The binder, a nanobody, covered a patch of β-strands and a neighboring loop on the head-tail adaptor protein from Omnitrophica bacterium. This surface offered hydrophobic side chains, charged groups and exposed backbone. All structures and outcomes here are unverified predictions from a structural model.

Target sequence: MAVQELLMDIGSLRHQVRLETPTTTADGEGGYTTTWALLGVVYAAIEPATQRSLERLVANAVSSDASHVVTVRYLDGVTTKTRVLFLGRVLNVVGIQNVEERNEILRLACTEQVS

Starting nanobody: EVQLVESGGGLVQPGGSLRLSCAASGFTFSSYSMSWVRQAPGKGLEWVSYINPDGDYTNYADSVKGRFTISRDNSKNTLYLQMNSLRAEDTASYYCARDDTDIGMFDVWGQGTLVTVSS

In silico complex, binder last:
């Protein structure tokens, strides 16, 4: 059993978050707007990103601007275009790990959208 | 005033089916995404399903995938949840909710309809 699965047990999924995927819609003036569709509302663990925590999530953990690692139970349709919303904050997904490729736990490297 | 009114709840045996309806009024229904959210007795809220304004994107919680189908009829301002293969753990009050994905919250809620799954 992977250590990360043990850490994802009952007490570690403490925040309810929304995961949303973007769609594009023509704005009627020759441009497009982004609208968001709900992938799910799930419980998540949210922790500050460290270089060590990012090494399995992004190609270059040293140069990554990811601020958080968000861990959820598996949810289909998560991509690097996905955003995570909690407590009025927006976290954009930039890296995804399907832990041991079992479709049980996803770890998401996120940058926080500020301002 | 903006209102959502659920109906169609009741007592059903395990393995049975129910169809819930949610009548919307006081806003442009076809402009909003909608969700179903449920609350089992003594438990917190659980999101169940989502549908976008045009009805061409839907999504479900894992606990109900393959058994529940969300749909809408924008000409009747009505949201539906078809619930098949019901289980005891589906016992809950079911709420329809207006989903404002621009602000990331459910901003209008109905009063709920009770579904009880029991022999």
């Amino acid at each position: 059993m992977a250590v990360q699965e043990l850490l994802m047990d009952i007490g570690s999924l403490r925040h309810q978050v929304r995961l949303e995927t973007p769609t594009t819609t023509a704005d009627g003036e020759g441009g497009y707007t982004t609208t968001w569709a709900l992938l799910g509302v799930v419980y998540a663990a949210i922790e500050p990103a460290t270089q060590r925590s990012l090494e399995r999530l992004v190609a270059n953990a040293v140069s990554s601007d990811a601020s958080h690692v968000v861990t959820v139970r598996y949810l289909d349709g998560v991509t690097t275009k996905t955003r995570v919303l909690f407590l009025g904050r927006v976290l954009n997904v930039v890296g995804i790990q399907n832990v041991e490729e079992r479709n049980e736990i996803l770890r998401l490297a996120c940058t926080e959208q500020v301002s | 005033e903006v209102q959502l009114v659920e109906s169609g709840g009741g007592l059903v045996q395990p393995g049975g089916s129910l169809r819930l309806s949610c009548a919307a009024s006081g806003f442009t229904f076809s402009s909003y995404s909608m969700s179903w959210v449920r609350q089992a007795p003594g438990k917190g809220l659980e999101w169940v399903s989502y549908i976008n304004p045009d009805g061409d994107y839907t999504n479900y919680a894992d606990s109900v995938k393959g058994r529940f189908t969300i749909s809408r009829d924008n000409s009747k301002n009505t949201l539906y949840l078809q619930m098949n293969s019901l289980r005891a753990e589906d016992t809950a009050s079911y709420y329809c909710a207006r989903d404002d994905t621009d602000i990331g919250m459910f901003d209008v809620w109905g009063q709920g309809t009770l579904v009880t799954v029991s022999s």

Numbering runs sequentially along each chain, without an antibody scheme. At the outset, the binder's framework residue Trp47 lay against the target's Leu38, Gly40 and Val41. CDR2 followed the target from Ala37 to Leu39, while CDR3 reached Arg18, Trp36, Val41 and Arg83. Every swap was made in the binder, and each variant was compared with the incumbent, the best design up to that point.

## Variant 1: position 101

Phenylalanine went in place of Thr101, a CDR3 residue that rested on the target's Trp36 and hydrogen-bonded to its backbone, with another bond from its own backbone to Arg83. Predicted affinity decreased sharply. The model found no reliable binding arrangement. Possibly the hydroxyl was missed and the ring could not settle among these particular neighbors.

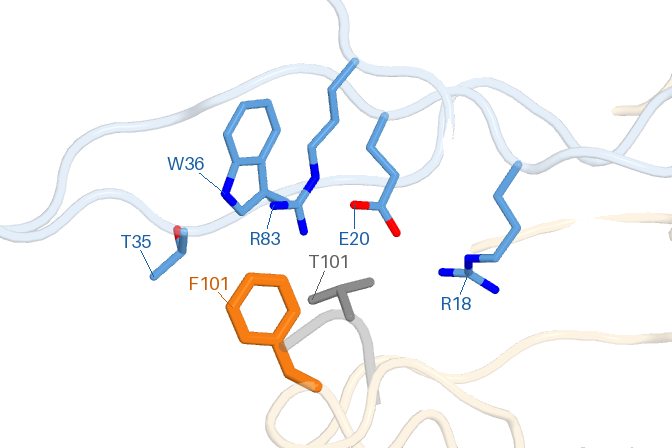
Phenylalanine in place of Thr101, overlaid on the earlier pose near Trp36 and Arg83, with the old side chain gray, the new one orange and target residues blue. Each close-up shows one of several predicted models, with close polar atoms joined by dashes; some don't hold up in repeat predictions, and the text doesn't count them.

## Variant 2: position 105

CDR3 received tryptophan in place of Met105, which only grazed the target's Arg18. The variant ranked lower, and its placement became uncertain. A rigid double ring may have suited the loop less well than flexible methionine.

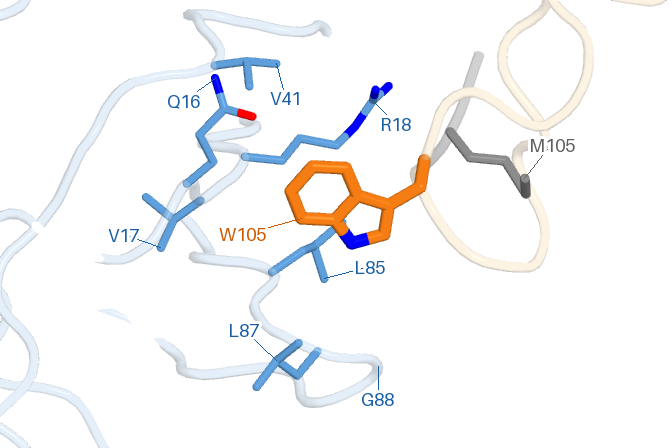
Tryptophan in place of Met105, near the target's Arg18, Val41 and Leu85.

## Variant 3: position 106

Leucine was tried in place of Phe106, whose ring sat against the target's Val41 from CDR3. It came out far behind in the prediction, with no dependable pose. Leucine preserved the hydrophobic character, so the ring's size or flatness probably mattered.

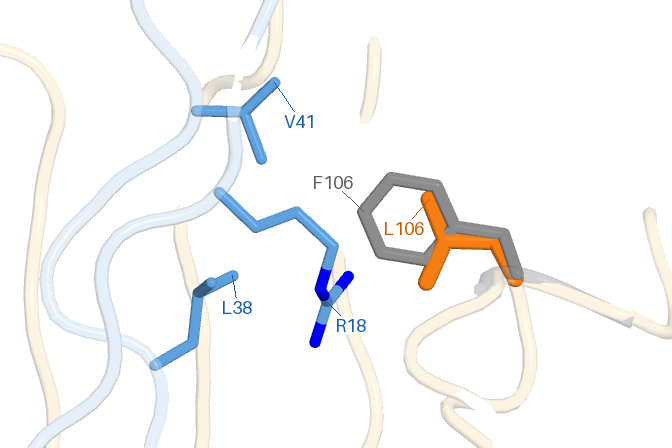
Leucine in place of Phe106, overlaid on the earlier pose near Leu38 and Val41.

## Variant 4: position 106

The same contact with the target's Val41 was tested with arginine in place of Phe106. Predicted affinity decreased greatly, and the complex could not be modelled with confidence. A positive charge was probably unwelcome beside valine and near the target's own Arg18.

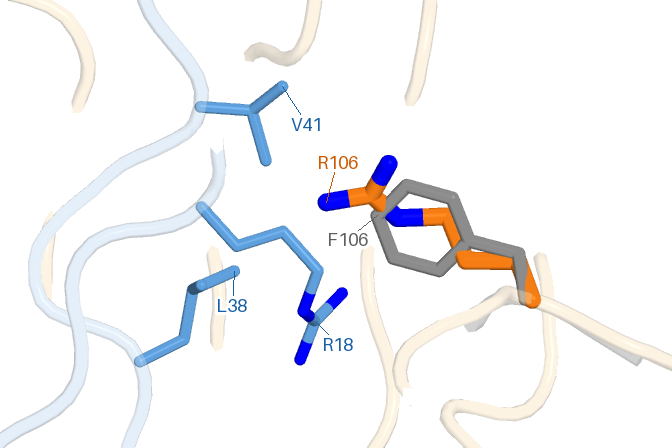
Arginine in place of Phe106, overlaid on the earlier pose near Arg18 and Val41.

## Variant 5: position 104

This variant had alanine in place of Gly104, whose backbone in CDR3 hydrogen-bonded to the target's Arg18. It ranked below the incumbent. Alanine packed against the target's Leu85, but the binder's Thr101 lost its hold on Trp36 and Arg83. The methyl group apparently shifted the loop at the expense of threonine's contacts.

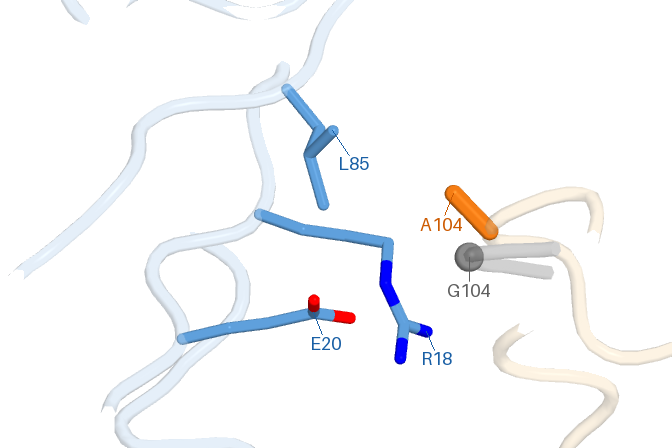
Alanine in place of Gly104, beside the target's Arg18, Glu20 and Leu85.

## Variant 6: position 106

Aspartate in place of Phe106 exchanged the ring on the target's Val41 for a short acid. The variant ranked far lower and had no trustworthy pose. Carboxylates are costly to strip of water, which likely made this one a poor neighbor for valine.

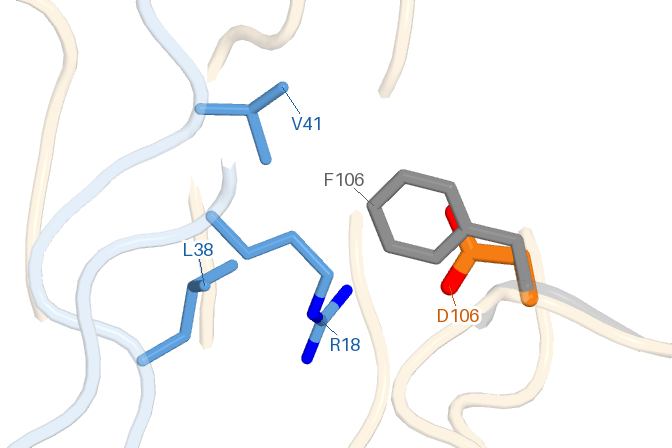
Aspartate in place of Phe106, overlaid on the earlier pose near Arg18 and Val41.

## Variant 7: position 104

Asparagine went in place of Gly104, the backbone partner of the target's Arg18. This came out behind in the prediction. With the binding arrangement left uncertain, no contacts explained the result, though any side chain here may have disturbed the loop around the binder's Thr101.

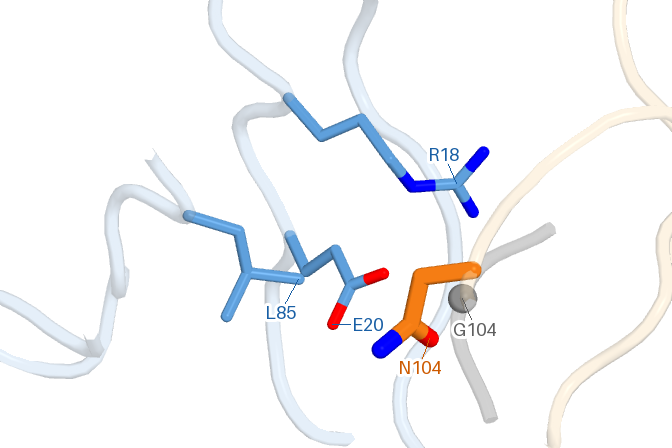
Asparagine in place of Gly104, near the target's Arg18, Glu20 and Leu85.

## Variant 8: position 99

The swap was asparagine in place of Asp99, which formed a salt bridge from CDR3 to the target's Arg18. A large decrease in predicted affinity followed, and no convincing pose remained. Asparagine is nearly the same shape as aspartate, pointing to the lost charge as the cause.

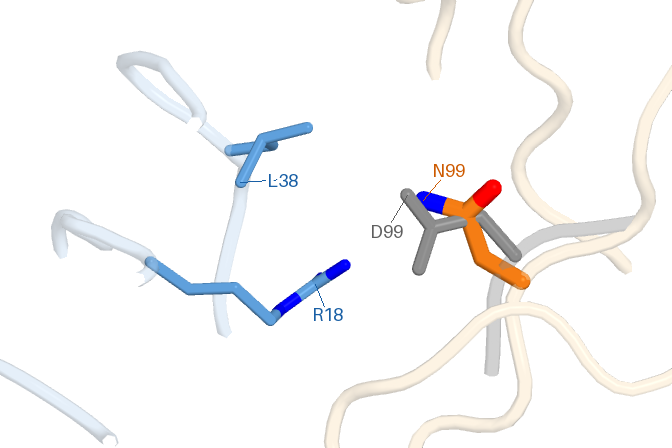
Asparagine in place of Asp99, overlaid on the earlier pose near Arg18 and Leu38.

## Variant 9: position 106

Isoleucine stood in place of Phe106, the ring covering the target's Val41. The incumbent stayed far ahead in the prediction, and the variant could not be placed reliably. As with leucine, a branched aliphatic group seemed unable to reproduce the ring's fit.

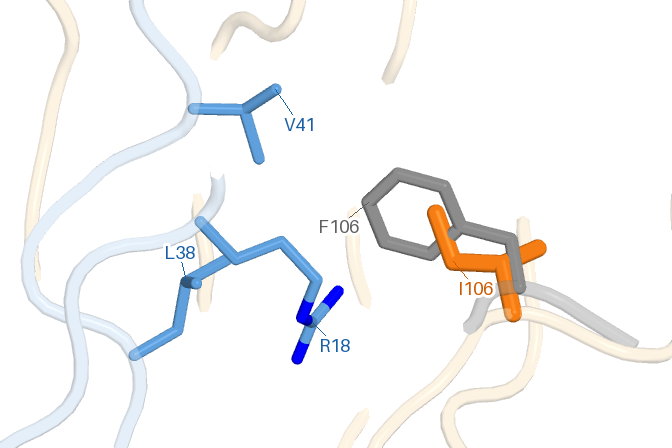
Isoleucine in place of Phe106, overlaid on the earlier pose near Leu38 and Val41.

## Variant 10: positions 50 and 99

Tryptophan in place of Tyr50 was combined with tyrosine in place of Asp99. Tyr50, in CDR2, had leaned on the target's Ala37 and Leu38, while Asp99 paired with Arg18. The variant ranked much lower, without a credible pose. Losing the charge could have sufficed, so tryptophan's part remained unknown.

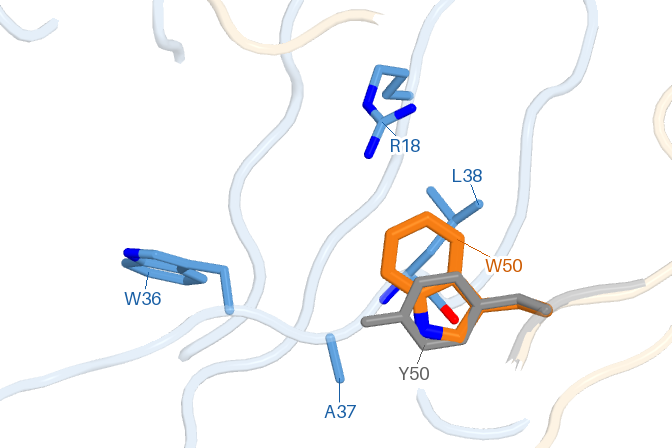
Tryptophan in place of Tyr50, overlaid on the earlier pose near Ala37 and Leu38.

## Variant 11: positions 35 and 50

This variant paired tyrosine in place of Ser35 with aspartate in place of Tyr50. Ser35, in CDR1, had brushed the target's Leu38, and Tyr50 had covered Ala37 and Leu38. Predicted affinity decreased steeply, and the model settled on no clear arrangement. Crowding at 35 or a charge against leucine could each have been responsible.

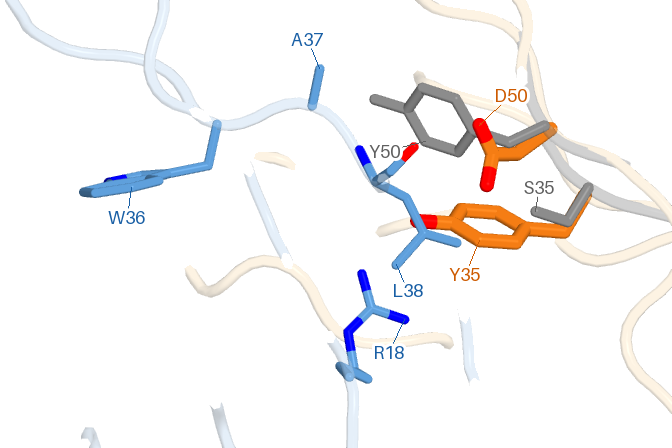
Tyrosine in place of Ser35 and aspartate in place of Tyr50, overlaid on the earlier pose near Ala37 and Leu38.

## Variant 12: position 57

CDR2 received phenylalanine in place of Tyr57, which lay on the target's Ala37 and hydrogen-bonded to the backbone of Leu38. The variant ranked higher and became the incumbent. The ring stayed on Ala37, but the hydrogen bond disappeared, as did the one from the binder's Gly104 to Arg18. These losses did not explain the gain; perhaps burying the hydroxyl had cost more than its bond repaid.

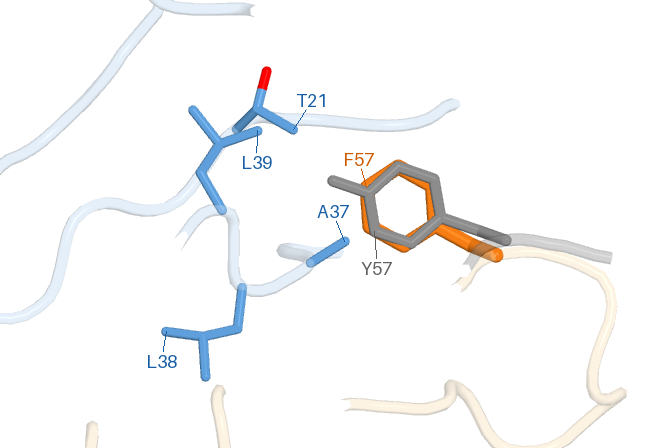
Phenylalanine in place of Tyr57, beside the target's Thr21, Ala37, Leu38 and Leu39.

## Variant 13: positions 50 and 101

With Phe57 retained, alanine went in place of Tyr50 and phenylalanine in place of Thr101. The old residues had contacted the target's Ala37 and Leu38, and its Trp36 and Arg83, respectively. Predicted affinity increased, and both swaps were carried forward.

Ala50 still met Leu38, while Phe101 spread across the target's Glu20, Trp36, Ala37 and Leu38. The binder's Trp47 and Phe57 both reached Leu39, and Phe57 also reached Thr21. Shrinking residue 50 plausibly freed room for the ring that had fared poorly in variant 1. Position 57 also differed between those variants, however, so no single swap could be credited.

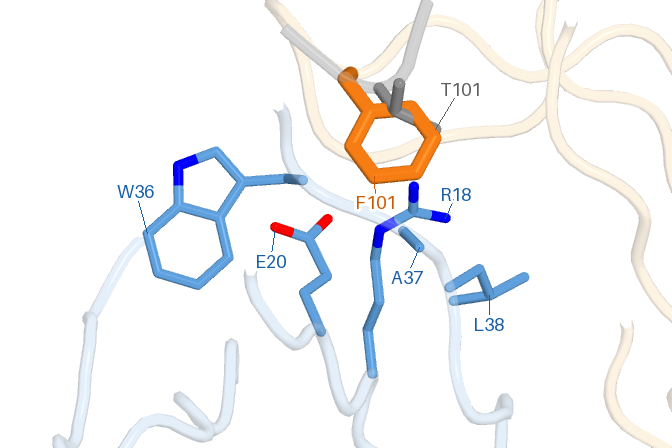
Phenylalanine in place of Thr101, beside the target's Glu20, Trp36, Ala37 and Leu38.

## Variant 14: position 99

On the new incumbent, asparagine again went in place of Asp99, the salt-bridge partner of the target's Arg18. It came out far behind in the prediction, once more lacking a reliable pose. The added hydrophobic packing apparently could not substitute for the charge pair.

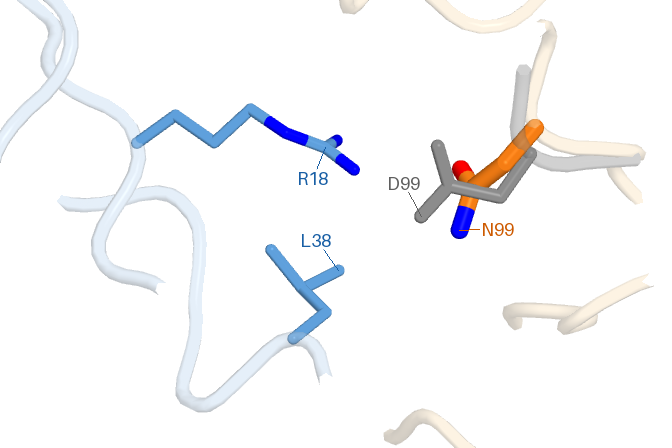
Asparagine in place of Asp99, overlaid on the incumbent's pose near Arg18 and Leu38.

## Variant 15: position 101

Tyrosine in place of Phe101 added a hydroxyl to the ring lying across the target's Glu20, Trp36, Ala37 and Leu38. The variant ranked far lower. Tyrosine touched Trp36 and hydrogen-bonded to its backbone, but lost the other contacts. Accommodating the hydroxyl probably drew the ring out of its broader seat.

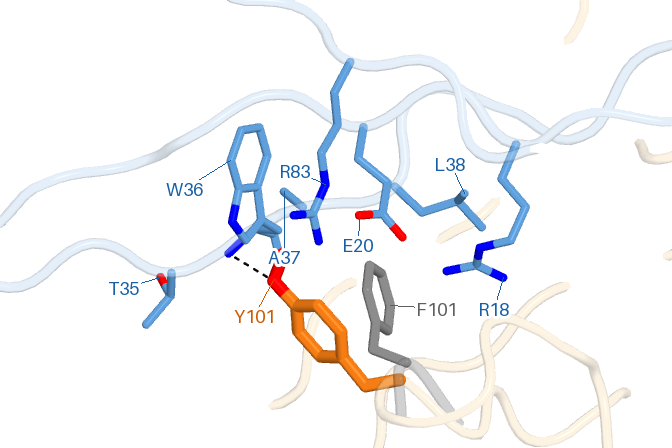
Tyrosine in place of Phe101, near the target's Glu20, Trp36, Ala37 and Leu38.

## Variant 16: position 107

Methionine was tried in place of Asp107, a CDR3 residue with no persistent target contact. Predicted affinity decreased heavily, and the pose became uncertain. Interface contacts offered no explanation, though the aspartate may have supported the loop's shape.

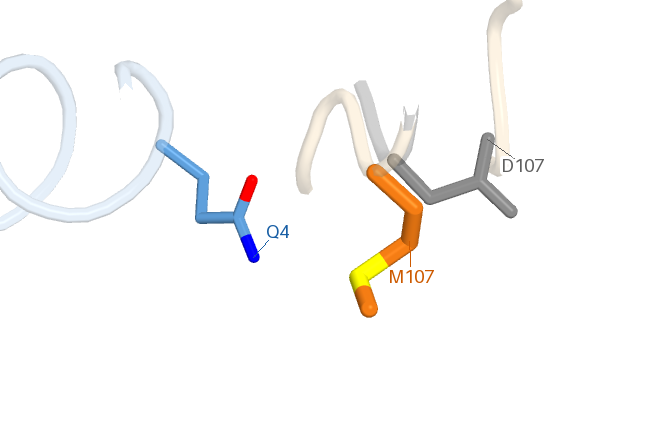
Methionine in place of Asp107, overlaid on the earlier pose with the target's Gln4.

## Variant 17: position 104

Tyrosine went in place of Gly104, which by then only skimmed the target's Arg18. The variant came out about level in the prediction, and the incumbent was kept. The ring rested against the target's Leu85, suggesting there was room for it but little net benefit.

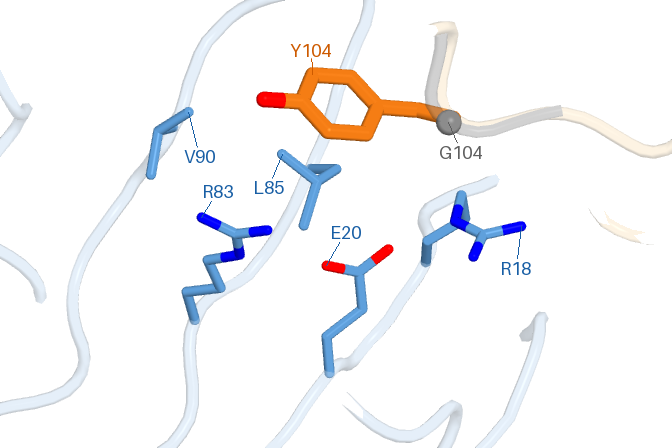
Tyrosine in place of Gly104, near the target's Arg18, Arg83 and Leu85.

## Variant 18: positions 54 and 106

Alanine in place of Asp54 accompanied serine in place of Phe106. Asp54, in CDR2, had no lasting target contact, whereas Phe106 now covered the target's Leu38 and Val41. The pair ranked lower.

Ala54 stayed clear of the target and Ser106 merely grazed Arg18. The binder's Phe101 and Gly104 gained backbone hydrogen bonds to Arg83 and Arg18, respectively. Meanwhile, its Phe57 left Thr21, and its Asn59 lost bonds to the backbones of Leu39 and Asp76. Removing the ring may have let the binder tilt, although the two swaps were not separated.

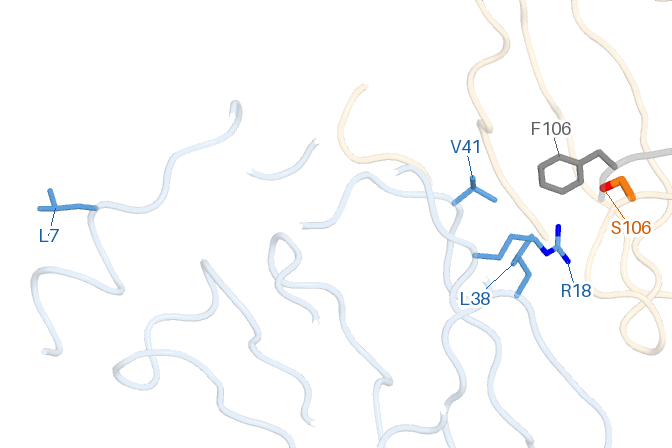
Serine in place of Phe106, near the target's Arg18, Leu38 and Val41.

## Variant 19: position 104

Alanine was tried again in place of Gly104, now only a glancing neighbor of the target's Arg18. It came out ahead in the prediction and was kept. Ala104 lightly touched the target's Arg18 and Leu85, too little to explain the gain. The methyl may have steadied CDR3, which, unlike in variant 5, no longer relied on Thr101.

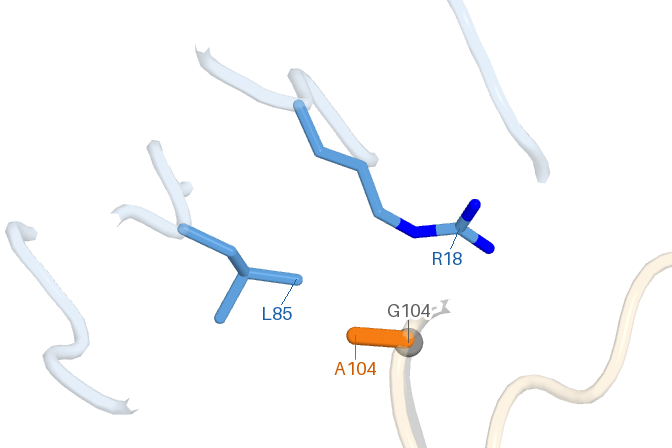
Alanine in place of Gly104, beside the target's Arg18 and Leu85.

## The final design and the target's preferences

Variant 19 was the best overall, carrying Ala50, Phe57, Phe101 and Ala104. It ranked far above the starting nanobody, with a confidently modelled interface.

Final sequence: EVQLVESGGGLVQPGGSLRLSCAASGFTFSSYSMSWVRQAPGKGLEWVSAINPDGDFTNYADSVKGRFTISRDNSKNTLYLQMNSLRAEDTASYYCARDDFDIAMFDVWGQGTLVTVSS

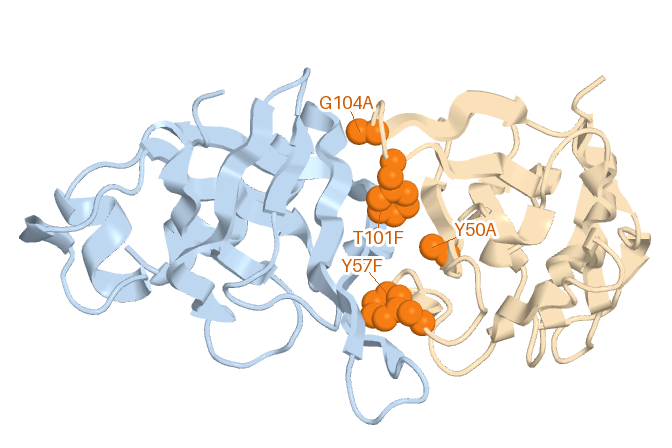
The final complex, with the target pale blue, the binder pale orange and the side chains that differ from the start as orange spheres.

The predictions favored hydrophobic cover around the target's Leu38, supplied by the binder's Trp47, Ala50, Phe101 and Phe106, with Phe57 over Thr21, Thr23, Ala37 and Leu39. Phenylalanine was preferred to tyrosine at 57 and 101, and outranked every replacement tried at 106. The ring at 101 was favored only alongside Ala50 and Phe57, and alanine at 104 only after those changes.

The main polar requirement appeared to be a negative charge at binder position 99, facing the target's Arg18. The binder's Asn59 also bonded to the backbones of Leu39 and Asp76, and its Lys65 formed a salt bridge with Asp76, though neither these two nor Trp47 was varied.

The predictions argued against neutralizing Asp99, putting charged or aliphatic side chains at 106, enlarging Met105 to tryptophan, and replacing Asp107 with methionine. They also disfavored giving up broad ring packing for a hydrogen bond.